Researcher: An arginine stands beside a tyrosine on a helix of our target, the bacterial ferric uptake regulation protein.

The target sequence is MDKGKTFSSFLEKKSLKKTHGRDLIVKAAASIKGHFDAEQLLDTVKKSDSKVSRASVYRTIPLLVKAEIVEESIQKDGRRIYEFSRGNGHHDHMICVKCGAILEFHDNVIEKHQELIAKKYNFEMTGHRMEIKGICSRCRK

The starting minibinder is QEREELNRELQELVEELSELVMRAVEEGDEEAQELFADFDEDEFFRQPAPSLEEKRRFRERLERHLAEAREVMARSRRRRRRRR

This is the structural model for those sequences.
């Protein structure tokens, strides 16, 4: 799955501009293996095009998170870190059926068994999505 | 002279925009983030040699955008204080 085309579709649905800078930001995020913060993303983008502003990068990050192209995590000290959601389809989540809250998760045992199942059926796995439906801790009170 | 002053004013406004955008992200201010999503100063500065008139019109747009952003963010801060 091409995350650049996914982001373009997201922007169109929101009536937001597709810009050269936003394309570069997606590509820069994809090029970073592992976690990054907004300043690291800016540095990476500027290597490709020094005219992309800090504001443009910071503006685009929330859009990438909402489009599920980048995952966001808030550290204990309040810093926000990000990781590009790889096109390998490992995007598991839990959804609260009462409030709609989405909690993302990753579990190596689940990932391994999904691979084993695909292998058992001679299936070339190009992605997967697992959804657990339930009631979140807030709504259970 | 006039061109230099306008260039300086534009740079100052862009710097202020950057600070507000960064703060909206850091504070998780979704209303402000949505406001900023429609503005793209980079596309203006990609033009080869914008005219003086184009720069003046952009300054006016940018000033209005910043004023709206300040108002939105001030409302967001009042809401956070009331949640005590």
């Amino acid at each position: 799955m091409d995350k650049g085309k996914t982001f373009s579709s997201f922007l169109e649905k929101k009536s937001l501009k597709k810009t050269h800078g936003r394309d570069l930001i997606v590509k820069a995020a994809a090029s970073i293996k592992g976690h990054f913060d907004a300043e690291q993303l800016l540095d990476t983008v500027k290597k490709s095009d020094s005219k992309v502003s800090r504001a443009s990068v910071y503006r685009t990050i929330p859009l990438l998170v909402k489009a599920e192209i980048v995952e966001e995590s808030i550290q204990k000290d309040g810093r926000r870190i990000y990781e590009f959601s790889r096109g390998n389809g490992h995007h598991d989540h839990m959804i609260c059926v009462k409030c709609g809250a989405i909690l993302e998760f990753h579990d190596n045992v689940i990932e391994k068994h999904q691979e084993l199942i695909a292998k058992k059926y001679n299936f070339e796995m190009t992605g997967h999505r697992m959804e657990i439906k339930g009631i979140c801790s807030r709504c259970r009170k | 002279q006039e061109r230099e002053e306008l260039n300086r004013e534009l740079q100052e406004l862009v710097e202020e925009l950057s600070e507000l955008v960064m703060r909206a992200v850091e504070e998780g201010d979704e209303e402000a983030q949505e406001l900023f999503a429609d503005f793209d100063e980079d596309e203006f500065f990609r033009q080869p040699a914008p005219s003086l008139e184009e720069k003046r019109r952009f300054r006016e747009r940018l000033e209005r955008h910043l004023a709206e952003a300040r108002e939105v963010m001030a409302r967001s801060r009042r809401r956070r204080r009331r949640r005590r």

How do they meet?

Modeller: All structures and outcomes here are computed predictions, not measurements. That arginine, Arg59, hydrogen-bonds to the binder's backbone and forms a salt bridge with binder Glu41. The binder's first helix rests on target Tyr58, its second reaches target Leu63, and its third meets the loop around target Ser53.

Researcher: What about lysine in place of Gln11 and alanine in place of Met22, in the binder's first helix?

Modeller: This is a better predicted binder and becomes the best design so far. Position 11 has no lasting contact either way. Met22 lay against target Arg54 and Tyr58, while alanine touches only Tyr58. A small side chain may fit more comfortably, though neither mutation is isolated.

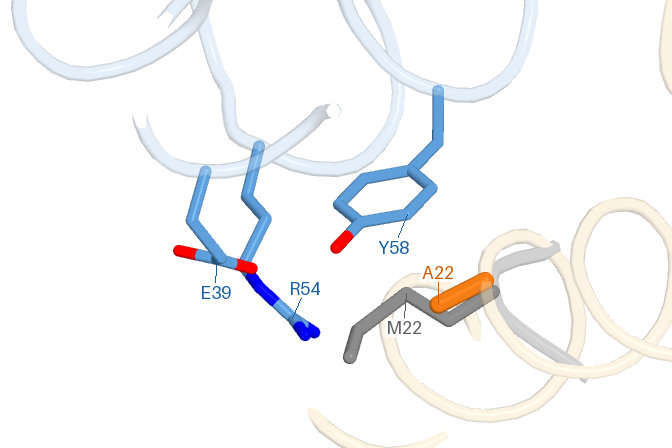
Alanine in place of Met22 near target Arg54 and Tyr58, with the old side chain gray, the new orange and target residues blue. Dashes in these pictures mark polar contacts in a single prediction; a bond that most other predictions lack is treated as absent in the text.

Researcher: And leucine in place of Gln33 with arginine in place of Phe36, in the second helix?

Modeller: Predicted affinity falls sharply. Gln33 rested on target Pro62, and Phe36's backbone bonded to target Arg59. The variant has no reliable placement, so repulsion between the arginines is only a guess.

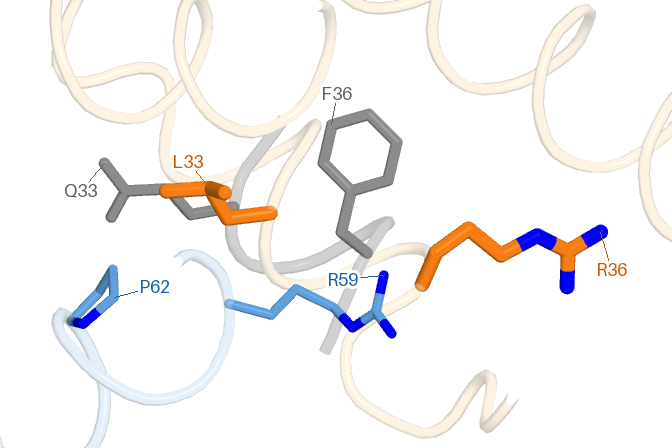
Leucine in place of Gln33 and arginine in place of Phe36, with target Arg59 and Pro62.

Researcher: Lysine in place of Glu26, leucine in place of Phe36 and alanine in place of Glu41, one per helix?

Modeller: That is a much poorer predicted binder, again with an uncertain position. Residues 26 and 36 made backbone bonds to target Arg80 and Arg59. Alanine cannot reproduce Glu41's hydrogen bond to target Ser53 or its salt bridge, a plausible cause.

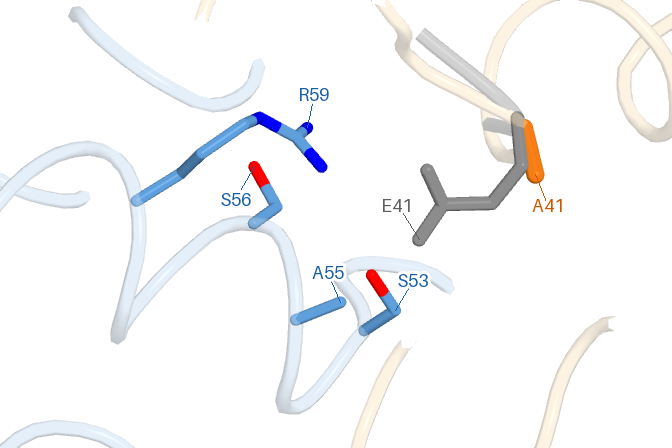
Alanine in place of Glu41, with target Ser53 and Arg59.

Researcher: How about isoleucine in place of Leu10, leucine in place of Ala37 and glutamine in place of Arg46?

Modeller: Predicted affinity is about unchanged, so these aren't kept. Position 10 stays off the interface. In the second helix, Leu37 still touches target Leu16, trading a backbone bond to Arg22 for packing against Arg59 and Leu63. Gln46, in the third, loses a salt bridge to target Asp49. Gains and losses may cancel.

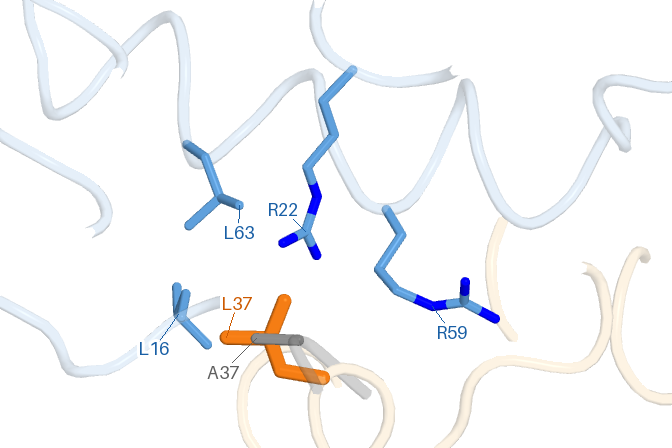
Leucine in place of Ala37, among target Leu16, Arg22, Arg59 and Leu63.

Researcher: Leucine in place of Glu19, serine in place of Glu27 and methionine in place of Arg46?

Modeller: These are expected to reduce affinity. The first-helix glutamates only grazed target Arg54 and Arg80, and Met46 cannot pair with target Asp49. The previous variant tolerated losing that pair, so removing negative charge near the arginines may contribute.

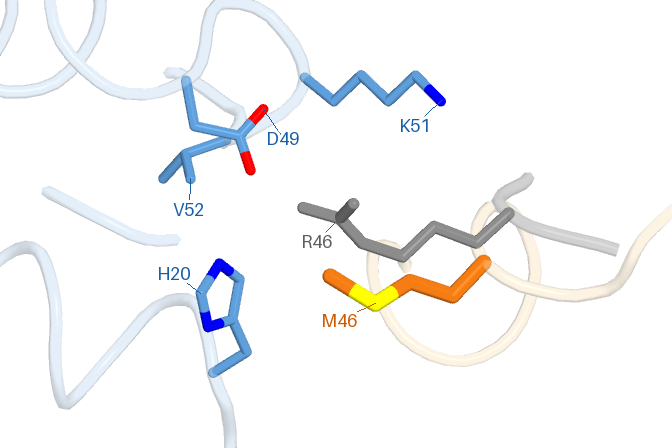
Methionine in place of Arg46, near target Asp49 and Lys51.

Researcher: Aspartate in place of Glu27 and serine in place of Asp42?

Modeller: The result is a poorer predicted binder. Position 27 still just brushes target Arg80. Asp42, in the third helix, hydrogen-bonded to the side chain and backbone of target Ser53. Serine holds no contact, and binder Arg46 loses its salt bridge, suggesting a loosened helix.

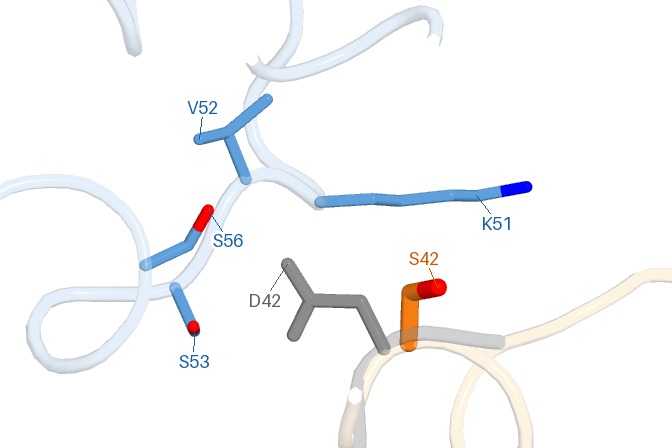
Serine in place of Asp42, near target Ser53 and Ser56.

Researcher: Lysine in place of Glu26, tyrosine in place of loop residue Phe39 and glycine in place of Arg46?

Modeller: Affinity is expected to drop. Positions 26 and 39 keep their backbone bonds, but Lys26, now against target Tyr58, brings positive charge close to target Arg54. Gly46 gives up the salt bridge and may destabilize its helix. Either could hurt.

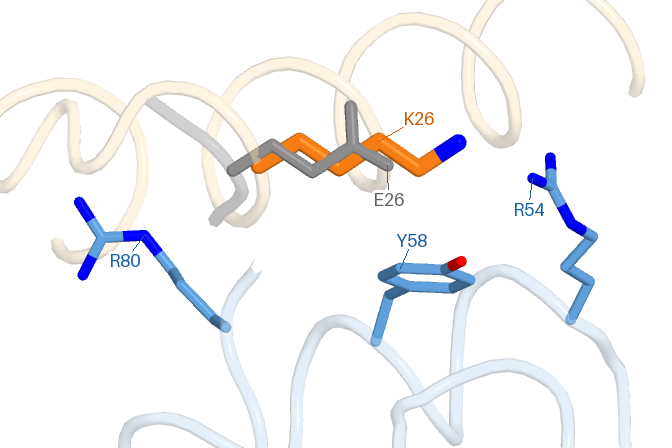
Lysine in place of Glu26, with target Arg54, Tyr58 and Arg80.

Researcher: Serine in place of Asp38 and glutamate in place of Asp42?

Modeller: Predicted binding stays level, and the best design so far stands. Ser38, in the second helix, loses most of its contact with target Leu16. The longer Glu42 leaves target Ser53 and bonds to Thr19 and the backbone of Gly21, apparently an alternative anchor.

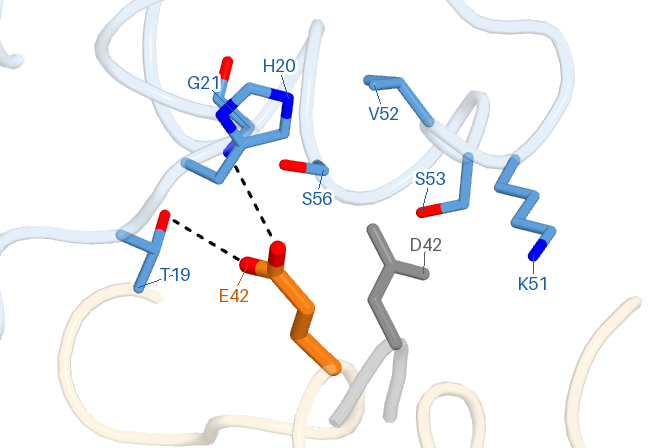
Glutamate in place of Asp42, with target Thr19, Gly21 and Ser53.

Researcher: Back in the first helix, leucine in place of Ala22 and glutamine in place of Val25?

Modeller: This variant is a far poorer predicted binder. Both positions still touch target Tyr58. Gln25 gains a hydrogen bond to target Tyr82 but loses valine's packing on Pro62 and backbone bond to Arg80. Larger side chains may crowd this patch.

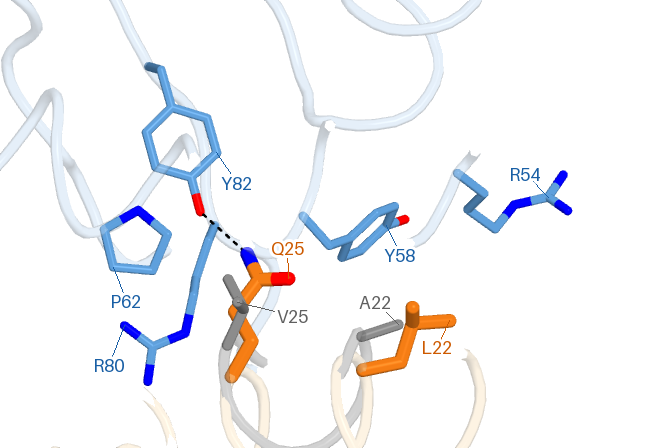
Leucine in place of Ala22 and glutamine in place of Val25, with target Tyr58, Pro62 and Tyr82.

Researcher: Glycine in place of Ser18 and leucine in place of Ala37?

Modeller: The pair is expected to enhance affinity, making this the best design so far. Leu37 again lies against target Leu16, Arg59 and Leu63, a good setting for a hydrophobic side chain. Gly18, like serine, only skims target Arg54 and Ala55, but binder Val21 now reaches Ala55. Perhaps glycine lets the first helix settle closer.

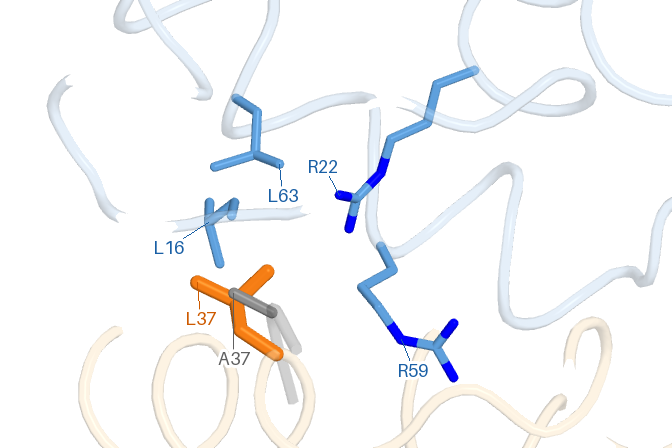
Leucine in place of Ala37, with target Leu16, Arg59 and Leu63.

Researcher: Leucine in place of Ala22 and aspartate in place of Glu26?

Modeller: Expected affinity is greatly reduced. Asp26 keeps the backbone bond to target Arg80 and Leu22 touches target Tyr58, but binder Val25 loses that ring. Both variants with Leu22 fare badly, which suggests limited room.

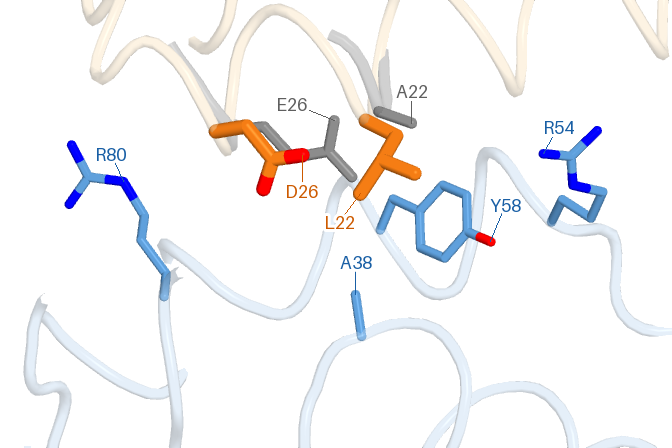
Leucine in place of Ala22 and aspartate in place of Glu26, with target Tyr58 and Arg80.

Researcher: Tyrosine in place of Glu41 and isoleucine in place of Asp42?

Modeller: It is a much poorer predicted binder, with no dependable arrangement on the target. Both acids bonded to target Ser53, and Glu41 paired with target Arg59. Bulky, uncharged replacements probably suit this polar patch badly.

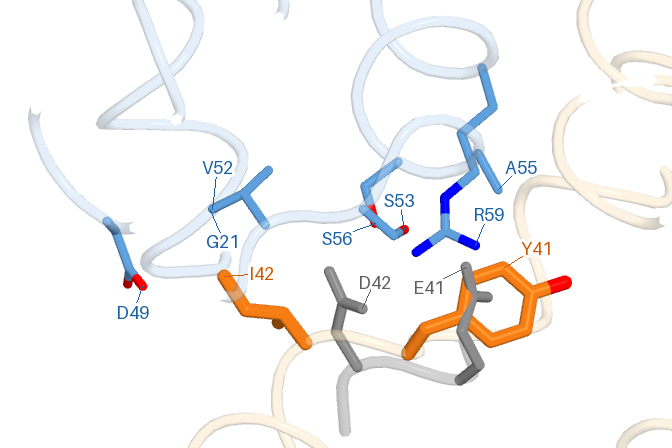
Tyrosine in place of Glu41 and isoleucine in place of Asp42, near target Ser53 and Arg59.

Researcher: Serine in place of Ala22, leucine in place of Glu41 and glutamate in place of Asp42?

Modeller: Predicted affinity drops steeply, and the binder cannot be placed with confidence. Glu42 was tolerated earlier, so suspicion falls on Leu41, which cannot form a salt bridge, or the polar Ser22, where alanine met target Tyr58.

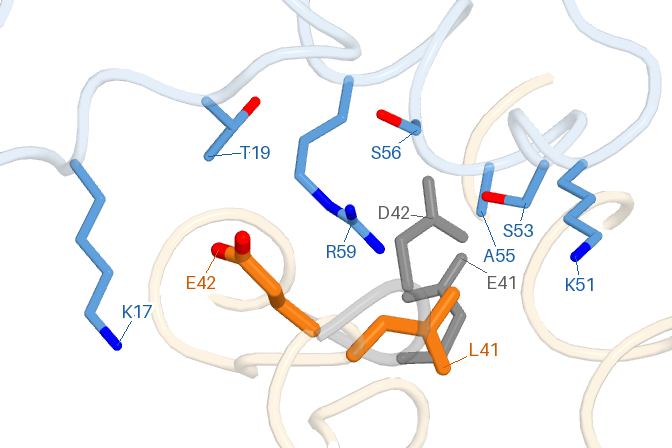
Leucine in place of Glu41 and glutamate in place of Asp42, overlaid on the earlier design's pose near target Ser53 and Arg59.

Researcher: Asparagine in place of Asp42 and arginine in place of Glu43?

Modeller: They are expected to reduce affinity greatly. Asn42 loses the bonds to target Ser53 despite its similar shape, and Arg43 forfeits glutamate's salt bridge to target Lys17. The third helix seems to need negative charge against this basic surface.

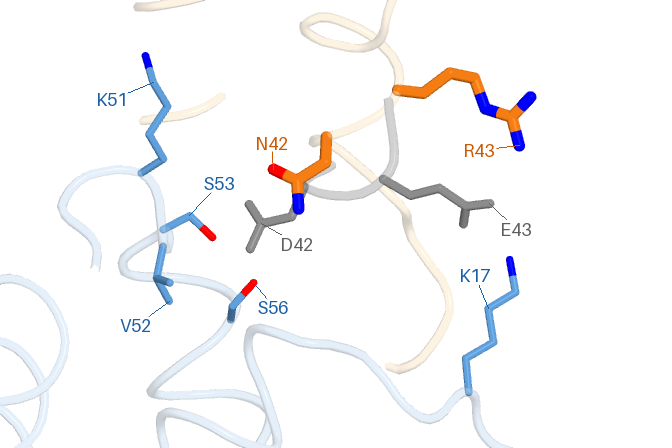
Asparagine in place of Asp42 and arginine in place of Glu43, with target Lys17 and Ser53.

Researcher: Asparagine in place of Val25, glutamine in place of Phe39 and threonine in place of Glu41?

Modeller: That makes a far poorer predicted binder. Asn25 keeps valine's contacts and bonds to the backbone of target Tyr58, while Gln39's backbone bonds to target Arg59. But the short Thr41 hardly reaches target Ser53 or Arg59, and binder Glu43 loses its salt bridge. The new hydrogen bonds apparently cannot compensate.

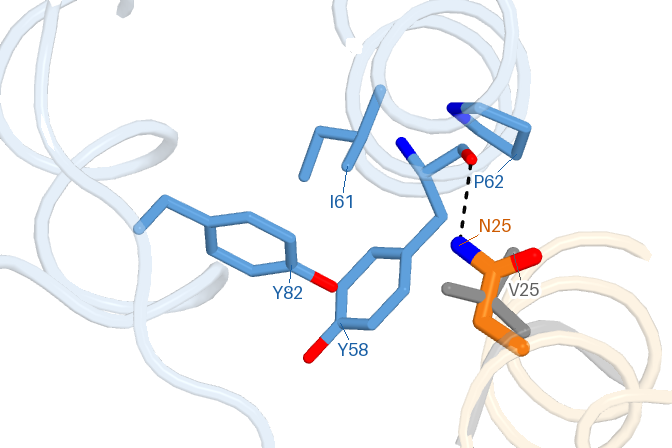
Asparagine in place of Val25, with target Tyr58 and Pro62.

Researcher: Arginine in place of Glu19 and lysine in place of Glu27?

Modeller: Predicted affinity barely moves, and neither is kept. Arg19 makes no lasting contact, and Lys27 only grazes target Arg80. Tolerating reversed charges argues against the earlier idea that these glutamates matter, leaving that loss unexplained.

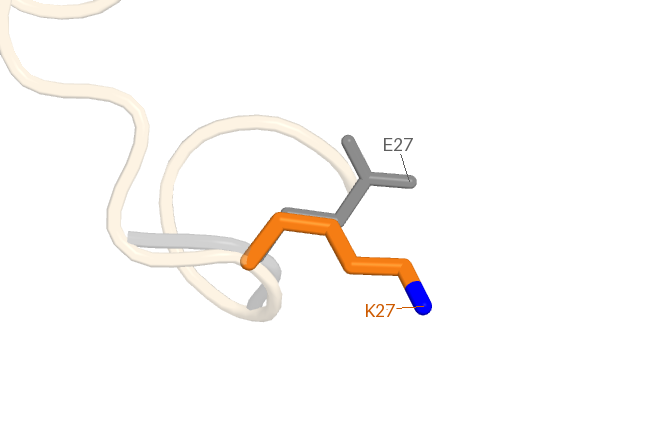
Lysine in place of Glu27, with no target residue close enough to draw.

Researcher: Asparagine in place of Glu26, glutamate in place of Asp42 and leucine in place of Phe45?

Modeller: This is a better predicted binder, and all three are kept. Asn26 preserves the backbone bond to target Arg80, and Glu42 again switches to target Thr19 and Gly21. Leu45, in the third helix, lightly touches target Lys51 and Ser53, where phenylalanine had no stable contact. No single mutation can be credited.

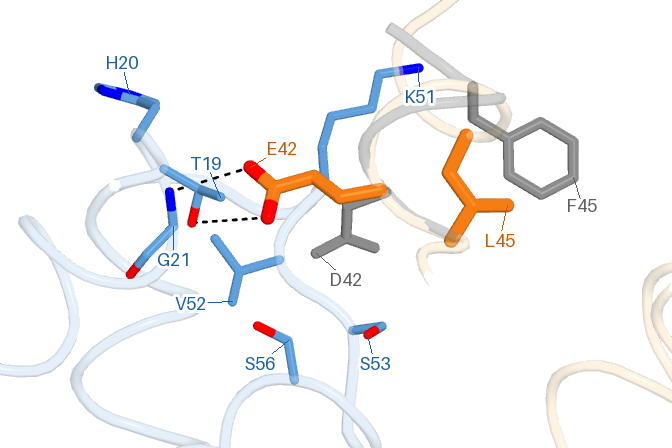
Glutamate in place of Asp42 and leucine in place of Phe45, with target Thr19, Gly21, Lys51 and Ser53.

Researcher: Which design is best overall?

Modeller: That last variant, a far better predicted binder than the start, with a confidently modelled interface. It carries Lys11, Gly18, Ala22, Asn26, Leu37, Glu42 and Leu45.

Its sequence is QEREELNRELKELVEELGELVARAVNEGDEEAQELFLDFDEEEFLRQPAPSLEEKRRFRERLERHLAEAREVMARSRRRRRRRR

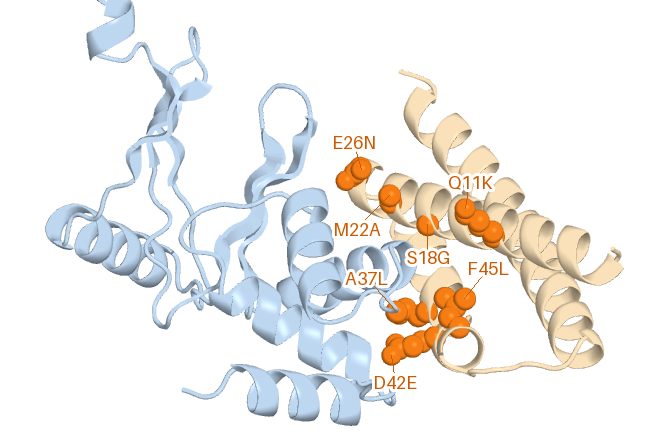
The final complex, with the target pale blue, the binder pale orange and side chains that differ from the start as orange spheres.

Researcher: So what does this target want?

Modeller: The predictions favor compact nonpolar side chains at binder positions 21, 22 and 25, around target Tyr58, and leucine at 37 against target Arg59 and Leu63. They favor glutamate at 41 for target Arg59 and Ser53, and an acid at 42, reaching either target Ser53 or Thr19 and Gly21. Binder positions 26 and 36 contribute backbone bonds, while Glu34 and Arg46 pair with target Lys66 and Asp49.

Although mutations always came in groups, the predictions disfavor bulk at 22, polar replacements at 25, lysine at 26 and, most consistently, losing the negative charge at 41 or 42.